The starting minibinder covered a patch of an HD domain-containing protein from Parafannyhessea umbonata, where two short helical stretches and nearby loops present lysines alongside tyrosine, proline and leucine side chains. All structures and outcomes described here were computed, and none was measured.

Target sequence: MLTGEAIAKMVDFSAGNLHDVDHLLHVFGLAKAIAEGEGLDAETLHVIELAAVVHDIACPLCRKKYGSAPGKLQEKESAPLVREFFAGTDEPQETVERIAWVVSHHHTYEPVEGAVHRVILEADWLVNTSEGVRDGRPAPTRPAPFFATRTGLALFAAMFPPVAQ

Starting binder sequence: QRVFDSDEELARFFNEPIDDARRRNPDATFEEDLASLRRHIAARGGFSDAERAEIVALFREYFPPEWDSDHR

Modelled complex:
Amino acid sequence: MLTGEAIAKMVDFSAGNLHDVDHLLHVFGLAKAIAEGEGLDAETLHVIELAAVVHDIACPLCRKKYGSAPGKLQEKESAPLVREFFAGTDEPQETVERIAWVVSHHHTYEPVEGAVHRVILEADWLVNTSEGVRDGRPAPTRPAPFFATRTGLALFAAMFPPVAQ
Amino acid sequence: QRVFDSDEELARFFNEPIDDARRRNPDATFEEDLASLRRHIAARGGFSDAERAEIVALFREYFPPEWDSDHR
């Protein structure tokens, strides 16, 4: 499945929730930037890109079922939705299960299990933090403790420079 | 002993104090949500010290500071 096809399908799924559309596009862009900056191979990059696009797939279901979308409930609901999203596509079942696992752990910050998981956590944190700053929250002075990639740390420093600048 | 019998019950219990915090301040932080929760626990009454601690621990697990950005 092309990443552009996955984006279009996820935008359709978002049903006019423009915040969710903006969020997924932002996470996709930063996840791609981190994965490429880290020199990850093409197969790993593809998994990261697809996982970034679909990482919040459980949010609409959680809002309907629970009245909110807490991370632990999203993680419980995500895997079947990811499998359904990729059903009938050309994605190998092994790739779909890697994506489902990462999406089901994208609010699990300890332990971090490999490069795909780390890149998604870092990208999602940068975007969520950016949204908070745009909404008037103070810019952070340090990234979340789970940050470890050189590129993710560089993006943090660029996005949230010291106030004197 | 579990305080809540289901995820739906848990979510209903926590959504009310979170909604109240957002009515006071649309940009409520985690600490403001937690303060609202503590007010709801106190107003309701009938919780032991152990039950209050468990409710707060569940709140930190399900509605952590990181969730606030994802929720919006």
């Amino acid at each position: 499945m092309l990443t552009g096809e996955a984006i279009a399908k996820m935008v359709d799924f978002s049903a006019g929730n423009l915040h969710d559309v903006d969020h997924l596009l932002h996470v996709f862009g930063l996840a791609k930037a981190i994965a490429e900056g880290e020199g990850l191979d093409a197969e790993t990059l593809h998994v990261i890109e697809l996982a970034a696009v679909v990482h919040d797939i459980a949010c609409p279901l959680c809002r309907k079922k629970y009245g909110s979308a807490p991370g632990k409930l999203q993680e419980k609901e995500s895997a079947p939705l990811v499998r359904e999203f990729f059903a009938g596509t050309d994605e190998p079942q092994e790739t779909v299960e890697r994506i489902a696992w990462v999406v089901s752990h994208h609010h699990t910050y300890e332990p971090v299990e490999g490069a795909v998981h780390r890149v998604i956590l870092e990208a999602d944190w940068l975007v969520n933090t950016s949204e908070g700053v745009r909404d008037g929250r103070p810019a952070p002075t340090r990234p979340a403790p789970f940050f470890a990639t050189r590129t993710g740390l560089a993006l943090f420093a660029a996005m949230f420079p010291p106030v004197a600048q | 002993q579990r305080v809540f019998d289901s995820d739906e019950e848990l979510a209903r219990f926590f959504n009310e104090p979170i909604d109240d915090a957002r009515r006071r301040n649309p940009d409520a932080t985690f600490e403001e949500d937690l303060a609202s929760l503590r007010r709801h626990i106190a107003a309701r009454g009938g919780f032991s010290d152990a039950e209050r601690a468990e409710i707060v621990a569940l709140f930190r697990e399900y509605f952590p500071p990181e969730w606030d950005s994802d929720h919006r």

The binder's first helix lay against the target's Tyr66, with Asp7 and Glu8 beside the target's Lys76 and Lys65. Its third helix met the target's Lys72 and Leu73, and its tail passed over the target's Pro70 and Tyr109. Each design was a set of binder mutations made on the current lead and compared with it.

The first design was Asp5Glu/Asp27Asn/Trp67Asp. Both aspartates sat in loops without steady contact, while Trp67, in the tail, rested on the target's Pro70 and hydrogen-bonded to its Ala69 backbone. The modelled interface improved, making this the current lead. Asp67 hydrogen-bonded to the target's His107 and Tyr109, Asn27 and the binder's Asp68 backbone reached the target's Arg137, and Glu5 stayed free. A small acceptor plausibly suited those two polar rings, though the mutations were not separated.

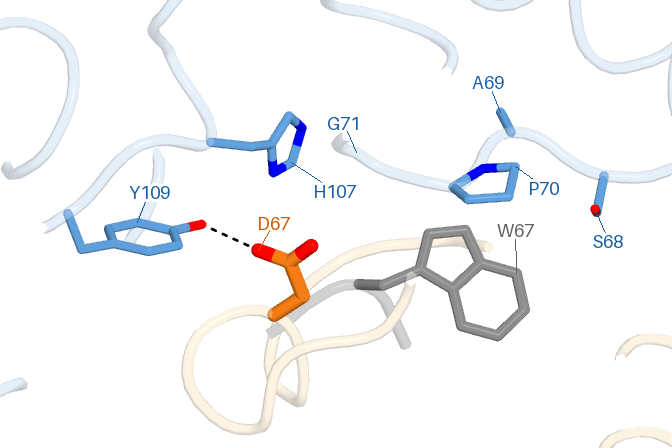
Trp67Asp near the target's Pro70, His107 and Tyr109, with the old side chain gray, the new one orange and target residues blue. The close-ups each come from a single predicted structure, whose polar contacts are dashed; some don't hold up in repeat predictions, and the text doesn't count them.

Asp7Trp/Tyr62Asp replaced both partners of the target's Lys76. Asp7 had formed a salt bridge with it while touching the target's Tyr66 and Leu73; Tyr62 had hydrogen-bonded to it while lying against the target's Lys72 and Leu73. The design ranked far worse and gave no reliable binding arrangement. Losing a charge pair and an aromatic cover together may have been the cause.

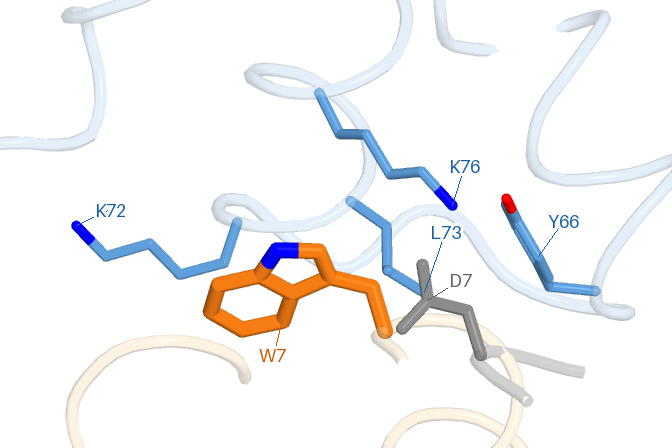
Asp7Trp with the target's Tyr66, Lys72, Leu73 and Lys76.

In Asn27Ala/Glu61Ala/Glu66Asn, the outgoing residues had touched the target's Arg137, Lys72 and Tyr109 respectively, Glu61 through a salt bridge. These mutations were expected to hurt. The binder shifted, Ala61 touched the lysine without pairing with its charge, and hydrogen bonds from Tyr62 and Asp67 to the target's Lys76 and Tyr109 disappeared. The shorter side chains probably anchored it less well.

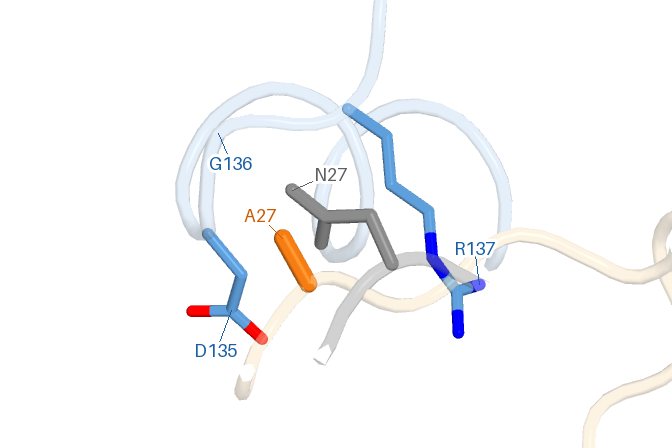
Asn27Ala beside the target's Asp135, Gly136 and Arg137.

Asp68Trp/His71Gln altered the tail, where Asp68 had bonded through its backbone to the target's Arg137 and His71 had grazed the target's His19, Asn128 and Glu131. The pair was predicted to stabilize the complex and was carried forward. Trp68 only brushed the arginine and Gln71 had no lasting partner, but the binder's Tyr62 gained a backbone hydrogen bond to the target's Gly71, and its Pro64 met the target's Tyr109. The benefit may have come indirectly, from a reseated tail.

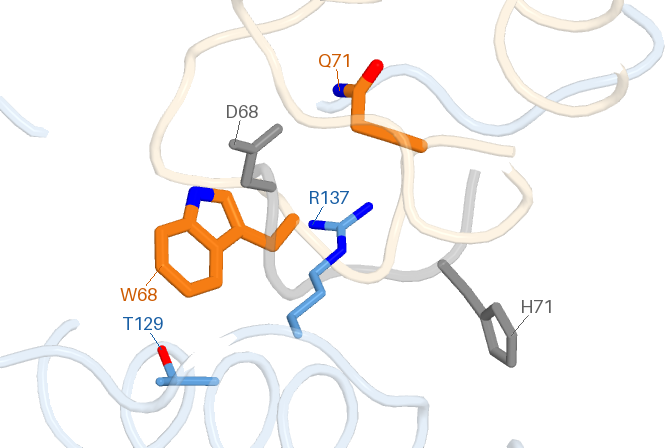
His71Gln and Asp68Trp near the target's Thr129 and Arg137, with the old binder laid onto the new pose.

Glu61Asp/Tyr62Ile/Glu66Gln changed the salt bridge to the target's Lys72, the ring lying on its Lys72 and Leu73, and the contact with its Tyr109. The modelled interface deteriorated sharply. Asp61 hardly reached the lysine, Ile62 turned to the target's Pro70 and Leu73 without the tyrosine's hydrogen bonds, and the shifted binder lost packing at Asp7. Retaining the charge at 61 seemed insufficient without glutamate's length.

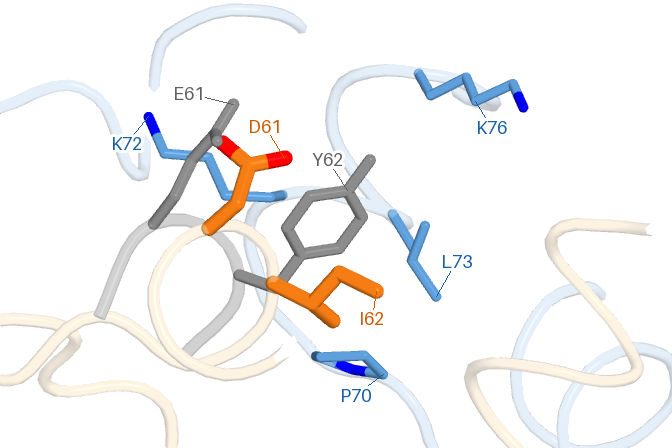
Tyr62Ile and Glu61Asp with the target's Pro70, Lys72, Leu73 and Lys76.

Next came Arg23Ala/Asn27Arg/Asp67Trp. Arg23, in the first helix, had no steady partner; Asn27 had touched the target's Asp135 backbone and Arg137; Asp67 had bonded to the target's His107 and Tyr109. Predicted binding was greatly diminished. Arg27 gained a salt bridge to the target's Asp135, but Trp67 returned to the target's Ala69 and Pro70, and Glu61 lost its own salt bridge. The new charge pair apparently could not repay these losses.

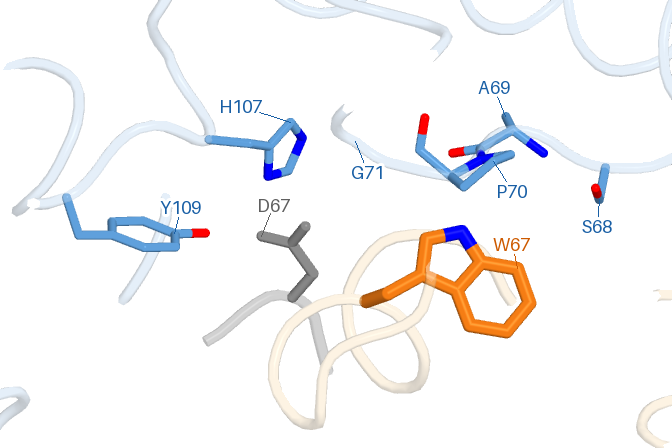
Asp67Trp among the target's Ala69, Pro70, His107 and Tyr109.

Glu61Pro/Trp68Tyr replaced the partner of the target's Lys72 and a ring at the edge of its Arg137. This design ranked far below the current lead, and its placement on the target was uncertain. Proline lacks both the charge and the backbone NH of glutamate, so it may have disturbed the third helix as well as removing the salt bridge.

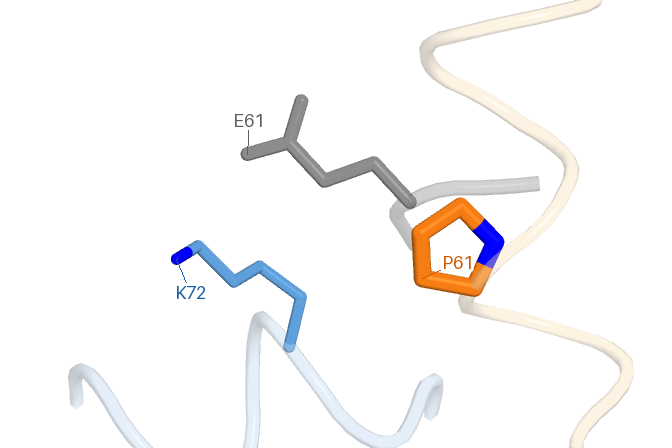
Glu61Pro beside the target's Lys72, with the variant laid onto the earlier design's pose.

Pro64Asn/Glu66Phe/Asp70Val acted on the tail, where Pro64 and Glu66 had rested on the target's Tyr109 and Asp70 had skimmed its His107. The ranking was essentially unchanged, so the current lead stayed. Phe66 extended onto the target's Ala144, Pro145 and Phe146, and Val70 met the target's Pro70, but Asp67 lost its hydrogen bond to the target's Tyr109. Added nonpolar contact and lost polar contact may have cancelled.

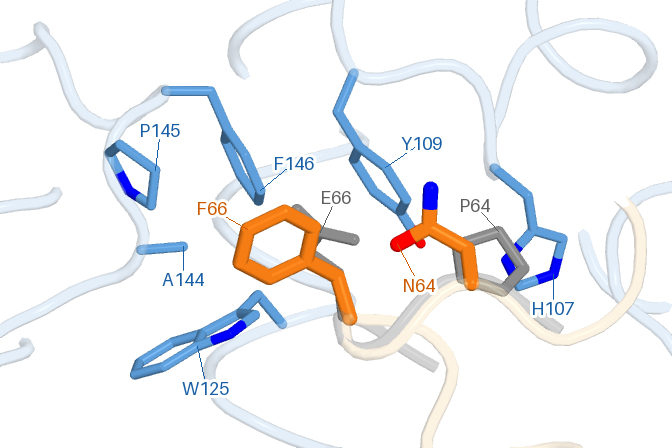
Glu66Phe and Pro64Asn near the target's Tyr109, Ala144, Pro145 and Phe146.

Asn15Trp/Glu66Phe/Trp68Phe combined tail changes beside the target's Tyr109 and Arg137 with one in the first helix, where Asn15 had hydrogen-bonded to the target's Ser68 and Tyr66 backbone. The set was expected to hurt badly, and no dependable pose emerged. Since Phe66 had just been tolerated, losing the asparagine's close polar fit was a reasonable suspect, though Phe68 could not be excluded.

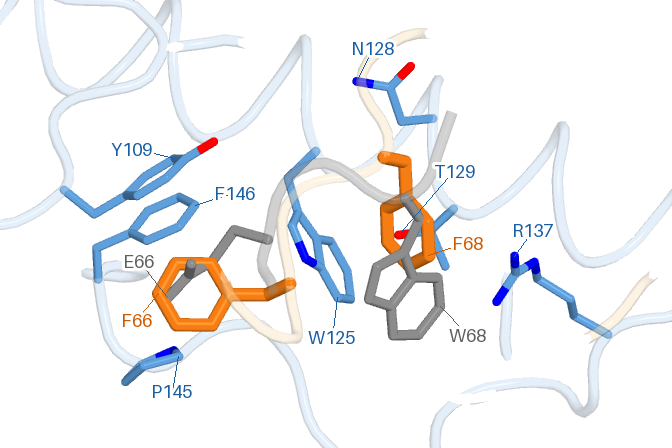
Glu66Phe and Trp68Phe near the target's Tyr109, Trp125, Arg137 and Phe146.

Arg38Met/Asp67Ser/Trp68His changed an uninvolved residue in the second helix, the aspartate bonded to the target's His107 and Tyr109, and the ring grazing its Arg137. The complex was predicted to be strongly destabilized. Ser67 kept the hydrogen bonds but no longer pressed against the histidine, while His68 still skimmed the arginine. Aspartate's charge may have mattered, but the contacts did not explain so large a drop.

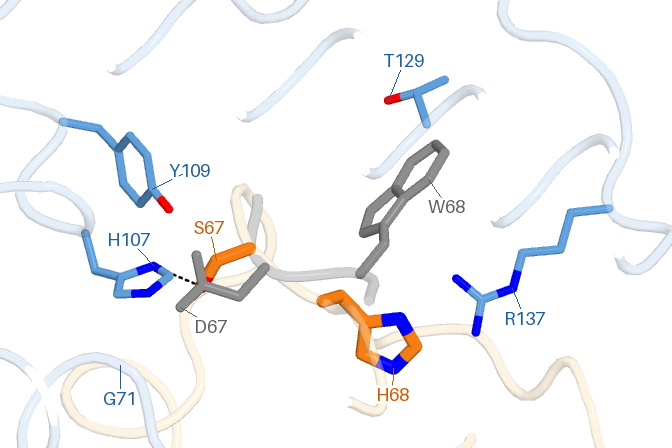
Asp67Ser and Trp68His with the target's His107, Tyr109 and Arg137.

In Ala11Met/Trp68His/Arg72His, Ala11 of the first helix had touched only the target's Tyr66, Trp68 had brushed its Arg137, and the terminal Arg72 had no steady contact. This combination was predicted to boost binding and became the current lead. Met11 spanned the target's Tyr66, Pro70 and Leu73. His72 settled against the target's His19, His23 and Asp56, hydrogen-bonding to its Asp20 and, through the backbone, its His107. His68 was free, and the pose shifted at the cost of Tyr62's hydrogen bonds. Filling a nonpolar patch and seating the tail in a polar pocket could both have contributed.

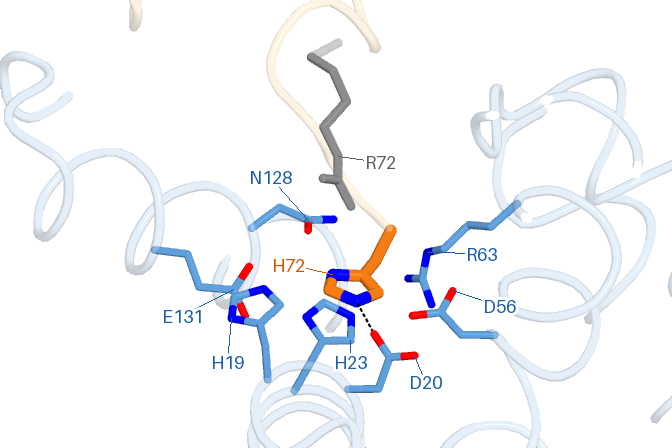
Arg72His among the target's His19, Asp20, His23 and Asp56, with the old binder laid onto the new pose.

Glu61Pro/Phe63Val/Asp67Tyr removed the salt bridge to the target's Lys72, the ring on its Pro70, and the carboxylate held by its His107 and Tyr109. The design ranked much worse, with no trustworthy pose from which to read contacts. Proline in the helix and bulk at 67 had each featured in earlier setbacks, so the valine's share was unknown.

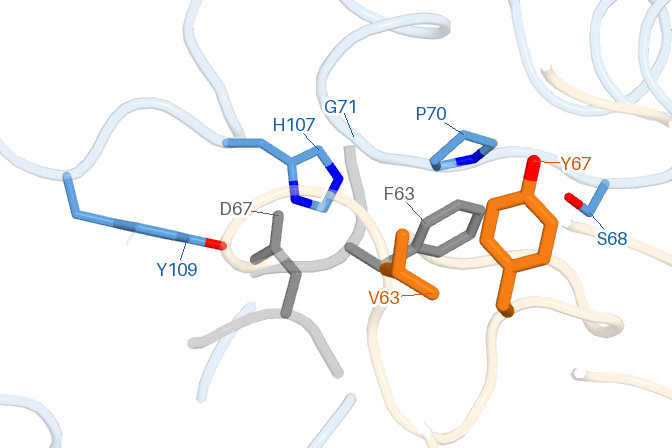
Asp67Tyr and Phe63Val near the target's Pro70, His107 and Tyr109, with the variant laid onto the earlier design's pose.

Glu8Pro/Asp67Trp/Gln71His followed. Glu8 had paired with the target's Lys65 and touched its Tyr66, Asp67 had held its His107 and Tyr109, and Gln71 had lightly met residues including its Asn128. The modelled interface deteriorated greatly. Pro8 kept only the tyrosine contact, and Trp67 again lay on the target's Pro70. His71 gained a hydrogen bond to the target's Asn128, probably too little to replace the lost carboxylates.

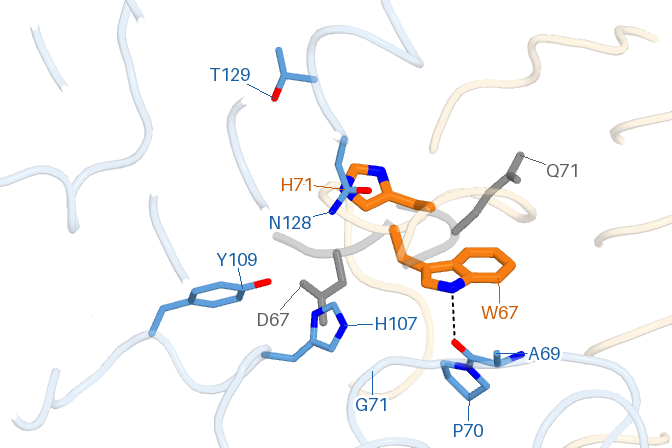
Gln71His and Asp67Trp with the target's Pro70, His107, Tyr109 and Asn128.

Asp7Leu/Glu8Arg exchanged the first helix's acids, which had formed salt bridges with the target's Lys76 and Lys65. The swap was expected to hurt. Both new side chains preserved the local packing, but the bridges were gone, Arg8 put positive charge near the target's Lys65, and Met11 left the target's Pro70. This suggested that the edge of the patch needed opposite charge as well as shape.

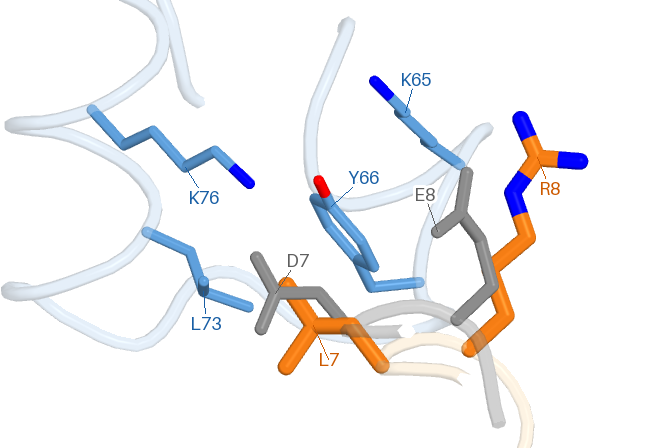
Asp7Leu and Glu8Arg facing the target's Lys65, Tyr66, Leu73 and Lys76.

Asp7Tyr/Asn15Ser/Glu61Asp altered the partners of the target's Lys76, Ser68 and Lys72. Binding was predicted to diminish steeply, and the binder could not be placed with confidence. One charge had been removed and the other side chains shortened, which likely weakened both contacting helices at once.

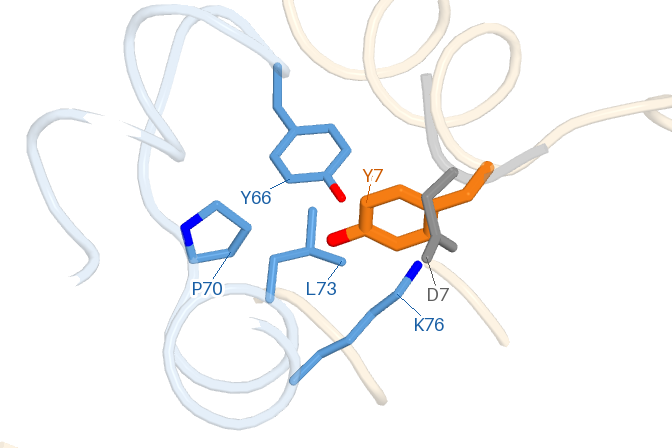
Asp7Tyr near the target's Tyr66, Pro70, Leu73 and Lys76, with the variant laid onto the earlier design's pose.

Met11Phe/Tyr62Trp/Glu66Tyr enlarged the residues lying on the target's Tyr66, Pro70 and Leu73, on its Lys72 and Leu73, and on its Tyr109, respectively. It ranked far worse. Phe11 and Trp62 kept the same partners and Tyr66 of the binder reached the target's Phe146 patch, but Asp7 and Glu8 lost packing. The bigger rings may have wedged the first helix away.

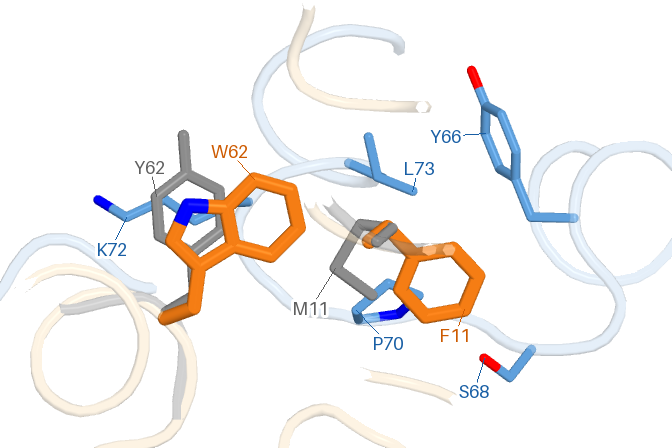
Met11Phe and Tyr62Trp against the target's Tyr66, Pro70, Lys72 and Leu73, with the old binder laid onto the new pose.

Asp67Ser/His72Arg changed the tail residues held by the target's His107 and Tyr109 and by the pocket around its Asp20. A large destabilization was predicted. Ser67 merely touched the tyrosine, and Arg72 left the pocket for a salt bridge with the target's Asp135. That charge pair seemed a poor substitute for histidine's compact fit, although both anchors were lost together.

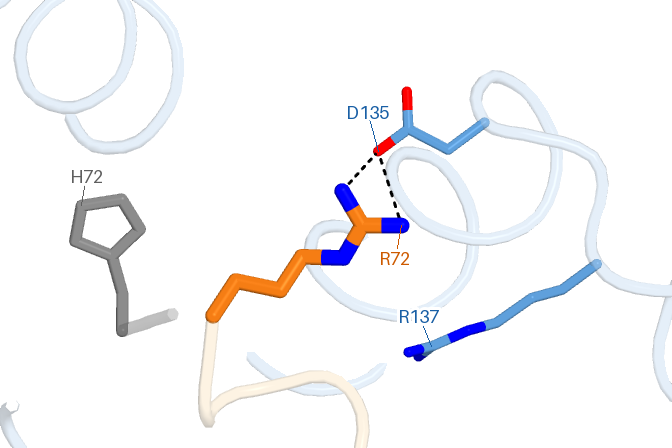
His72Arg near the target's Asp135 and Arg137, with the old binder laid onto the new pose.

Asp7Phe/Glu61Asp/Glu66Tyr replaced acids that had paired with the target's Lys76 and Lys72 and touched its Tyr109. The modelled interface deteriorated severely. Phe7 lay against the target's Tyr66, Leu73 and Lys76, Asp61 scarcely reached its lysine, and both the new tyrosine and Asp67 were out of steady contact with the target's Tyr109. Aromatic packing apparently did not replace the salt bridges.

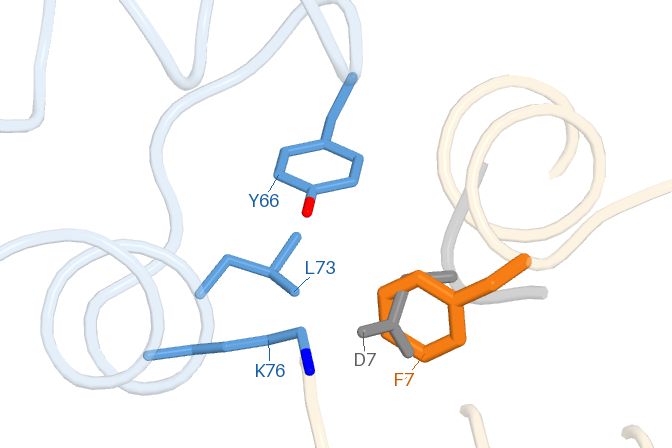
Asp7Phe with the target's Tyr66, Leu73 and Lys76.

Asp7Met/Glu66Val/Asp67Glu changed the partner of the target's Lys76 and the acids beside its Tyr109 and His107. The design ranked worse. Val66 kept the tyrosine contact, and Glu67 kept aspartate's hydrogen bonds while adding one to the target's Gly71 backbone. Met7 packed without a salt bridge and Met11 slipped off the target's Pro70, so the first helix was the likelier source of the loss.

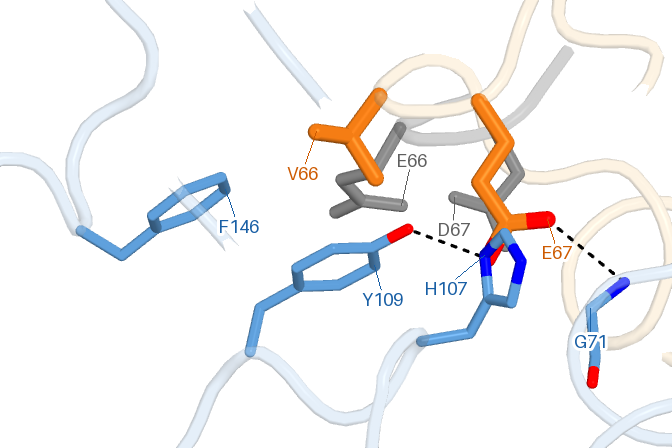
Asp67Glu and Glu66Val near the target's Gly71, His107, Tyr109 and Phe146.

The best design overall was the one produced by Ala11Met/Trp68His/Arg72His. Relative to the start it carried Asp5Glu/Ala11Met/Asp27Asn/Trp67Asp/Asp68His/His71Gln/Arg72His, ranked far better, and had a confidently predicted interface.

Final binder sequence: QRVFESDEELMRFFNEPIDDARRRNPNATFEEDLASLRRHIAARGGFSDAERAEIVALFREYFPPEDHSDQH

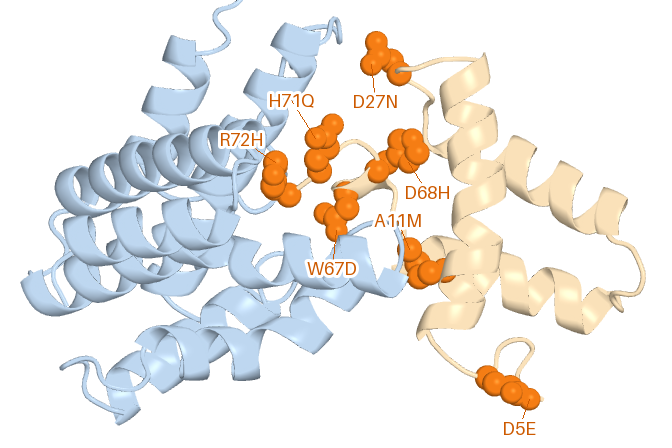
The whole final complex, with the target pale blue, the binder pale orange and side chains that differ from the start as orange spheres.

The predictions favored a nonpolar center ringed by acids, with the caveat that mutations were always tested in groups. At the center, the binder's flexible Met11 and aromatic Tyr62 and Phe63 covered the target's Tyr66, Pro70 and Leu73. Around it, Asp7, Glu8 and the full-length Glu61 paired with the target's Lys76, Lys65 and Lys72, while the amide of Asn15 bonded to the target's Ser68 and Tyr66 backbone. In the tail, they favored a carboxylate at 67 for the target's His107 and Tyr109, and histidine at 72 for the pocket lined by its His19, Asp20, His23 and Asp56. They weighed against trading the lysine-facing acids for hydrophobic or positive side chains, placing proline in the contacting helices, enlarging 11 and 62 together, and putting serine or an aromatic ring at 67. Extra aromatic contact from position 66 brought no predicted gain in any combination tried.